Side-chain replacements in a nanobody designed against bacterial bis(5'-nucleosyl)-tetraphosphatase (symmetrical)

The target was bacterial bis(5'-nucleosyl)-tetraphosphatase (symmetrical).

Target sequence: MLYKDIYSFTPTGKIENDIKAFLLKYNKEVTYKHSIRVANEARKIAVKYHVNEEKAAIAGYLHDISAIFPNEDRIVVAEQFGIEILQEEREFPMIIHQKLSKVIAKEIFKVDDEEILNAICCHTTLRKHATKMDLVLFVADKIEWDQNGAPPYLAEVKKGLEKSLEHAAFAYISYLWDRKDKLKVLHPWLEESYWQLKEIVE

Starting nanobody (VHH), numbered sequentially along the chain: EVQLLESGGGEVQPGGSLRLSCAASGFTLSKYPTHWYRQAPGKQREWVSTIFKRGTTFYAESVKGRFTISRDNAKNTLYLQMSSLRAEDTAVYYCARPDEDDPWFPVWGQGTLVTVKP

Predicted starting complex, target first:
Amino acid sequence: MLYKDIYSFTPTGKIENDIKAFLLKYNKEVTYKHSIRVANEARKIAVKYHVNEEKAAIAGYLHDISAIFPNEDRIVVAEQFGIEILQEEREFPMIIHQKLSKVIAKEIFKVDDEEILNAICCHTTLRKHATKMDLVLFVADKIEWDQNGAPPYLAEVKKGLEKSLEHAAFAYISYLWDRKDKLKVLHPWLEESYWQLKEIVE
Amino acid sequence: EVQLLESGGGEVQPGGSLRLSCAASGFTLSKYPTHWYRQAPGKQREWVSTIFKRGTTFYAESVKGRFTISRDNAKNTLYLQMSSLRAEDTAVYYCARPDEDDPWFPVWGQGTLVTVKP
Repeated sequence: MLYKDIYSFTPTGKIENDIKAFLLKYNKEVTYKHSIRVANEARKIAVKYHVNEEKAAIAGYLHDISAIFPNEDRIVVAEQFGIEILQEEREFPMIIHQKLSKVIAKEIFKVDDEEILNAICCHTTLRKHATKMDLVLFVADKIEWDQNGAPPYLAEVKKGLEKSLEHAAFAYISYLWDRKDKLKVLHPWLEESYWQLKEIVE
Repeated sequence: EVQLLESGGGEVQPGGSLRLSCAASGFTLSKYPTHWYRQAPGKQREWVSTIFKRGTTFYAESVKGRFTISRDNAKNTLYLQMSSLRAEDTAVYYCARPDEDDPWFPVWGQGTLVTVKP
């Protein structure tokens, strides 16, 4: 089993220290800093929209915890965990990290709250019938992205966030949808989310 | 300037073989996962195969066992060896790598046409 050593990690209960220790063991300091920014943004959004801010912060801290797995290994690691892998995820294994992060959050960090776990599991693609927590984490992650420069969609997401969580999420998903001819994949959860959010916000 | 240039396309009989090449310039091929895609007339682009930095390979089910992805790092060139070709393999074939700034939007090559006669 690849990465068997992750099970030797024992969280102390101080989540910021625990994620730092876990991620730095695999030289993922950039991911650690990104996770802190997303947790802080998720907390702010949660307050604004009356979603549990402590749960939102936890979801933010843990959403990318599977960054320890390089993209090349994610299919094999997911199979070892018994995770269903979609064809689109075989084409673009980066997306699998949302499912892998749920497993690590539950099994290593001992998170049992399904609201947190489900938000983590769809934080990259969203999902059909997304909860408010799903939307909070999704939007926070897109605002505080870990790529170079400002996100090209940032102004539209922030404008949408003035209206609702759904408008913010739709702004990002529409950015991808309008460019789907050039996308690596069109993930079915993202496509389902597009049509559902379109009905809500239009 | 990052460029991907496919070649080796052409006309072939069913059951035949063909090798496609993708010459990379402006970057080191082995530093990126690289992919083959294809697009038949009037259809959506379809993923064919991936080779990762460490050389691990993956294939779409429709080509598994018939196609082999490989690369020559000295020539900075990606290959697709196609065998047991079928009419449904007729398509424009593209190589691709991830964009530096946004992994959702690959850098695409120009494409090379493969025609398998009916």

All structures and binding effects described here were computational predictions, and none was measured.

1. Binding affinity following F52H + F105I was predicted to be far lower than that of the starting nanobody, which remained the parent sequence. F52 in CDR2 had rested against target N71, E72 and P93, and F105 in CDR3 against target Y175, L176, R179, K182 and L183. The variant could not be placed reliably on the target, and the loss could not be assigned to either replacement alone.

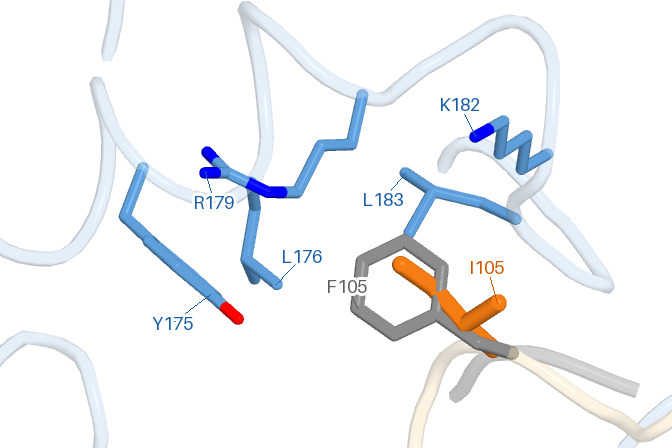
F105I beside target Y175, L176, R179, K182 and L183, with the old side chain in gray, the new one in orange and target residues in blue. Dashes in these pictures mark polar contacts in a single prediction; the text counts only contacts that most of the models share.

2. The F105L variant was a weaker predicted binder than the parent sequence and was set aside. Leucine kept most of the phenylalanine's partners but did not reach target L176, and neighboring binder W104 lost contact with target L183. The larger aromatic ring probably filled this site more completely.

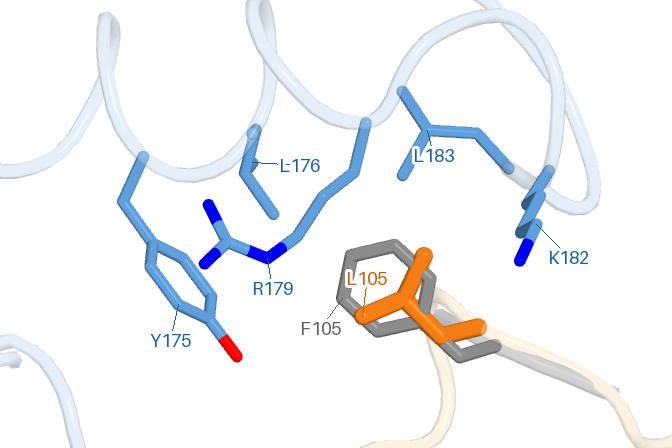
F105L with target Y175, L176, R179, K182 and L183.

3. With R54A, recognition of the target was expected to deteriorate sharply, and the parent sequence was kept. This CDR2 arginine had formed salt bridges with target E72 and D73, while also lying against E72 and hydrogen bonding to it through the binder backbone. Alanine only grazed E72, which suggested that these adjacent carboxylates needed a long, positively charged partner.

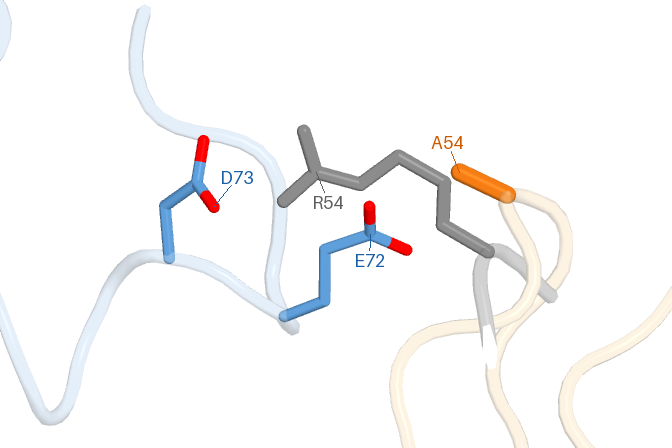
R54A with target E72 and D73.

4. Computed affinity following R54K turned out lower, so arginine stayed. Lysine still lay against target E72 but reproduced neither the salt bridges nor the backbone hydrogen bond. Positive charge alone thus appeared insufficient, perhaps because arginine's broad guanidinium group can span neighboring carboxylates more readily than an amine can.

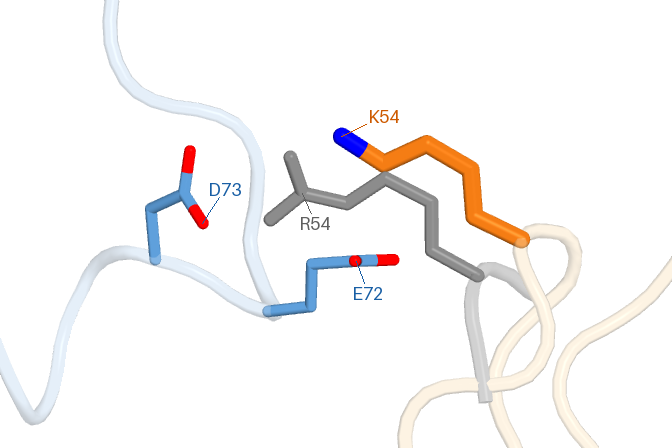
R54K with target E72 and D73.

5. The W104Y variant was modelled as a weaker binder than the parent sequence and was not retained. The CDR3 tryptophan had nestled among target F92, I95, L176, L183 and L190. Tyrosine preserved the main-chain hydrogen bond to target K184, but its ring met only F92 and M94, and binder P103 lost contact with F92. The smaller, more polar ring apparently left much of this hydrophobic pocket empty.

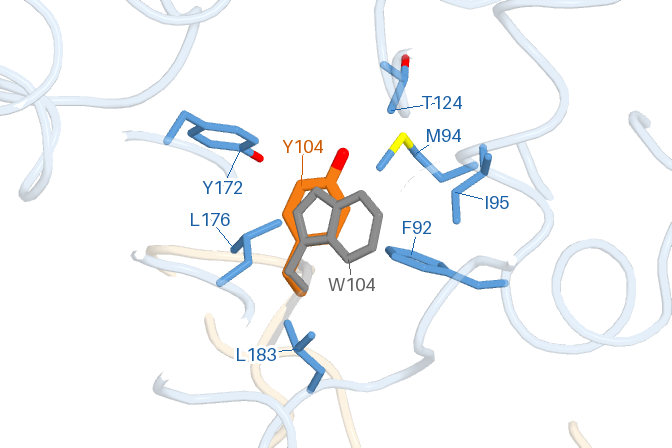
W104Y among target residues including F92, M94, I95, L176 and L183.

6. With P103N, recognition was predicted to deteriorate, and proline was kept. This CDR3 residue had sat against target F92, whereas asparagine merely brushed target F92, M94, Q147 and K184. The replacement probably sacrificed a snug nonpolar contact, and it may also have loosened the loop beside binder W104.

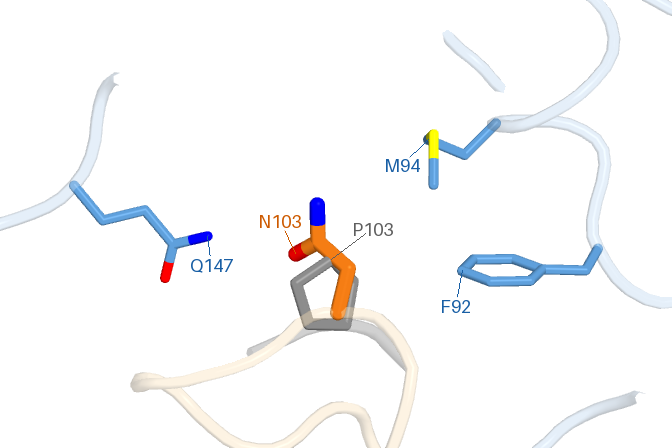
P103N with target F92, M94 and Q147.

7. Predicted affinity following F105M was far lower, and the parent sequence stood. Methionine remained against target R179, K182 and L183 but lost both Y175 and L176. Leucine in step 2 had retained Y175 and cost less, suggesting that in this parent sequence the reach toward those helical residues mattered more than hydrophobicity alone.

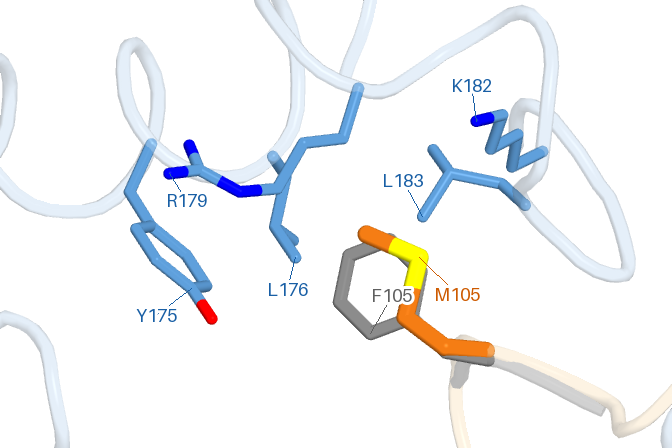
F105M with target Y175, L176, R179, K182 and L183.

8. The P98D variant was a stronger predicted binder and became the parent sequence. Proline at this CDR3 position had made no lasting contact with the target, whereas aspartate formed a salt bridge with target K184. Binder H35 also settled against that lysine, although binder T56 no longer pressed on target E72. The gain most likely came from supplying a countercharge to a lysine already held in the interface.

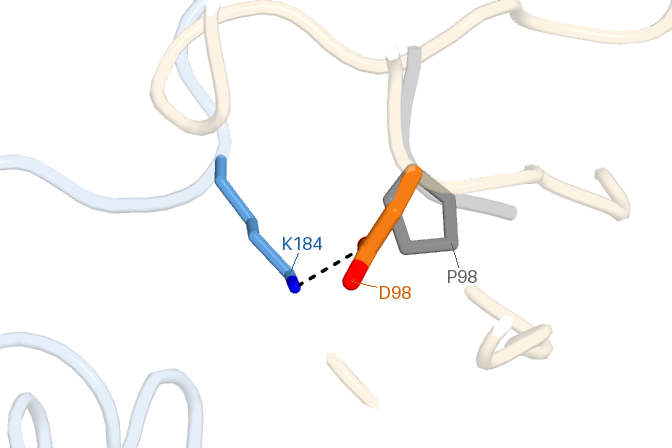
P98D with target K184.

9. With D102M, recognition was expected to improve, and the replacement was carried forward. The CDR3 aspartate had scarcely reached target W145, while methionine lay against W145, P152 and Y153. A flexible nonpolar chain plausibly suited this cluster of rings better than a short carboxylate. The surrounding loop also made new contacts, binder D101 with target Q147 and binder W104 with target T125 and H187.

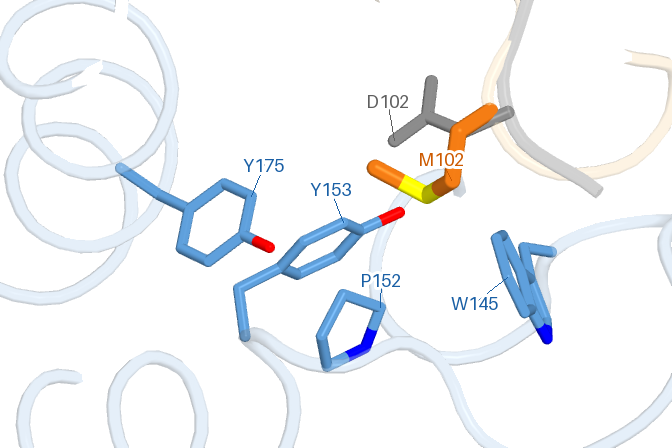
D102M with target W145, P152, Y153 and Y175.

10. Computed affinity following D101S was essentially unchanged, and the parent sequence was kept. Serine maintained this CDR3 position's contact with target Q147 but lost its hydrogen bond to the backbone of target N148. A hydrogen bond between binder W104 and target Y172 also disappeared. Neither bond seemed to make a large net contribution.

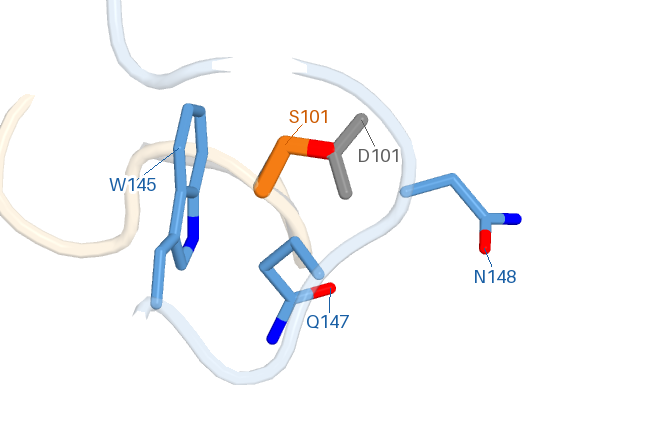
D101S with target W145, Q147 and N148.

11. The D101R + F105L variant was modelled as a stronger binder and became the parent sequence. Arginine gave up the hydrogen bond to target N148 but extended along target W145 as well as Q147. Leucine held target R179, K182 and L183 while releasing Y175 and L176. In the binder framework, Y37 came against target K184 and hydrogen bonded to its backbone, while R45 lost its bond to the backbone of target D181. Binder F52 and P103 parted from target P93 and F92, respectively. Because F105L alone had been unfavorable in step 2, arginine was a plausible source of the gain, but the parent sequence had since changed and neither replacement was tested alone in this background.

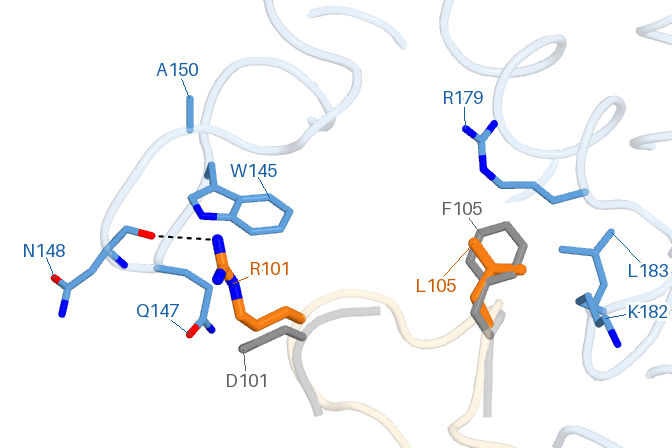
D101R + F105L with target residues including W145, Q147, R179, K182 and L183.

12. With R101M, recognition was predicted to continue largely unaltered, and arginine was retained. Methionine kept target W145 and exchanged Q147 for G149, A150 and P151. Binder M102 lost its contact with W145, while binder W104 gained one with target V185. A positive charge therefore seemed dispensable at position 101, where another long side chain served about equally well.

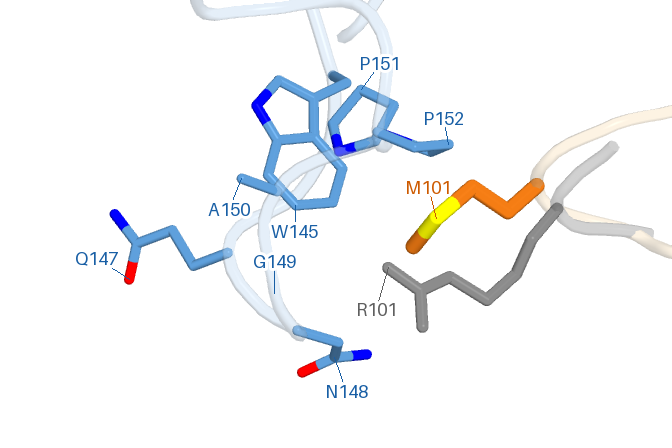
R101M beside target W145 and the stretch from Q147 to P152.

13. Predicted affinity following W104I turned out far lower, and the replacement was discarded. Tryptophan had contacted target F92, I95, T125, L176, H187 and L190. Isoleucine instead lay against target Y175, L176, R179 and K182, without the main-chain hydrogen bond to K184. The nanobody shifted on the target, and its H35 and Y37 lost contacts with K184. New hydrogen bonds from binder E100 to target N71 and from the binder M102 backbone to K184 evidently did not compensate. Together with step 5, this suggested that the large indole ring anchored CDR3.

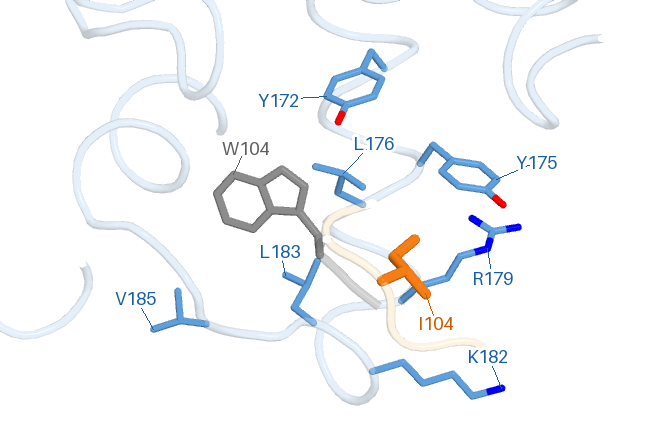
W104I among target residues including Y175, L176, R179 and K182.

14. The K31D + F58H variant was little different from the parent sequence in computed binding and was not adopted. Position 31 in CDR1 made no persistent target contact with either charge. In CDR2, histidine kept the phenylalanine's contact with target E72 but lost I75, and binder M102 drew away from target W145. Both positions appeared tolerant, although opposing effects could not be excluded.

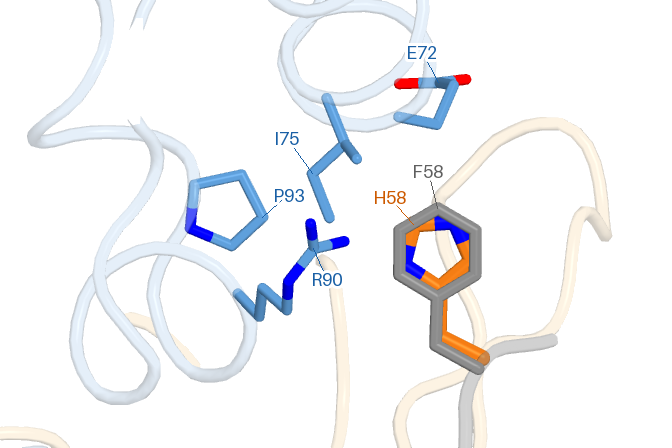
F58H with target E72, I75, R90 and P93.

15. With T34S, recognition was expected to remain about the same, and the parent sequence stood. Neither threonine nor serine engaged the target steadily from this CDR1 position, consistent with the removal of a methyl group having little consequence.

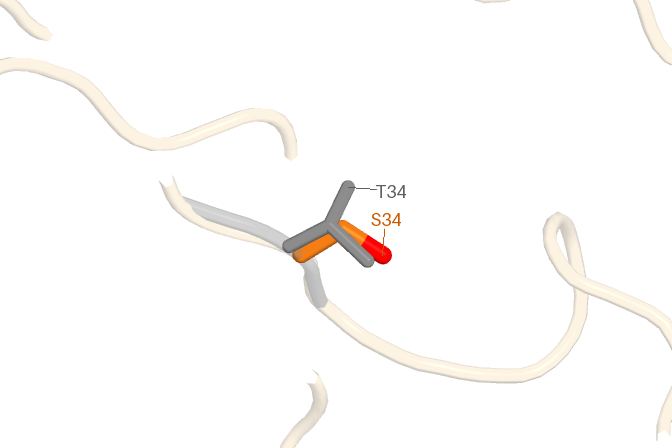
T34S, with no target residue near enough to be drawn.

16. Modelled affinity following F52S was lower, and phenylalanine was kept. Its ring had covered target N71 and E72. Serine stayed against E72 and hydrogen bonded to it but lost N71, and binder F58 separated from target I75. The new polar bond apparently did not make up for the surface that the ring had provided.

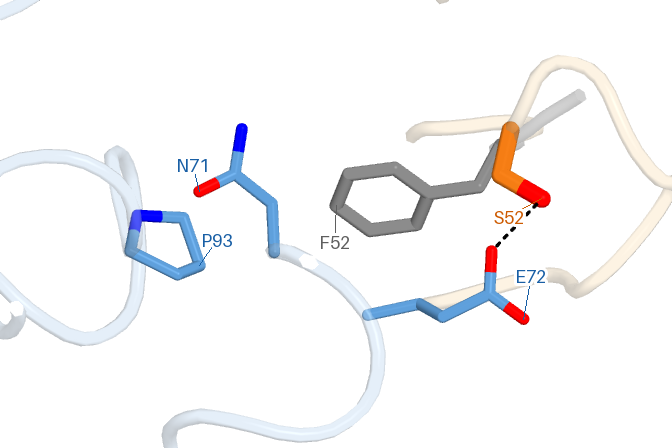
F52S with target N71, E72 and P93.

The best design overall was the parent sequence established in step 11, carrying P98D + D101R + D102M + F105L, all in CDR3. It was predicted to bind far better than the starting nanobody, and its interface was modelled with confidence.

Final sequence: EVQLLESGGGEVQPGGSLRLSCAASGFTLSKYPTHWYRQAPGKQREWVSTIFKRGTTFYAESVKGRFTISRDNAKNTLYLQMSSLRAEDTAVYYCARDDERMPWLPVWGQGTLVTVKP

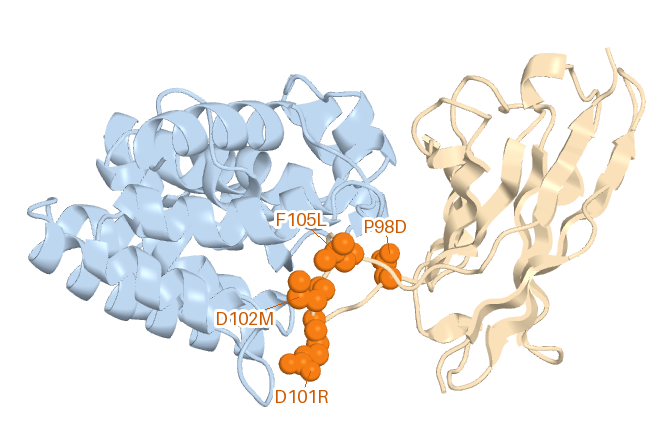
The whole final complex, with the target in pale blue, the binder in pale orange and the side chains that differ from the start as orange spheres.

Taken together, the predictions favored a hydrophobic CDR3 anchor supported by well-placed charge pairs. Binder position 104 called for tryptophan in the pocket lined by target F92, I95, L176 and L190. Arginine was preferred at 54, opposite target E72 and D73, and aspartate at 98, opposite target K184, which binder H35, Y37 and P106 also engaged. Methionine at 102 suited the rings of target W145, P152 and Y153, while phenylalanine at 52 and proline at 103 were worth preserving. At 105, phenylalanine outperformed leucine and methionine as single replacements, and leucine was carried forward only together with arginine at 101, a position that then accepted methionine about as well.

The predictions disfavored smaller side chains at binder position 104, alanine or even lysine at 54, methionine at 105, and small polar residues at 52 or 103. The replacements tried at 31, 34 and 58 offered no computed advantage. The most clearly attributable gains arose where a CDR3 residue with little or no target contact received a side chain that matched the nearby surface, acidic beside a lysine and nonpolar beside aromatic rings.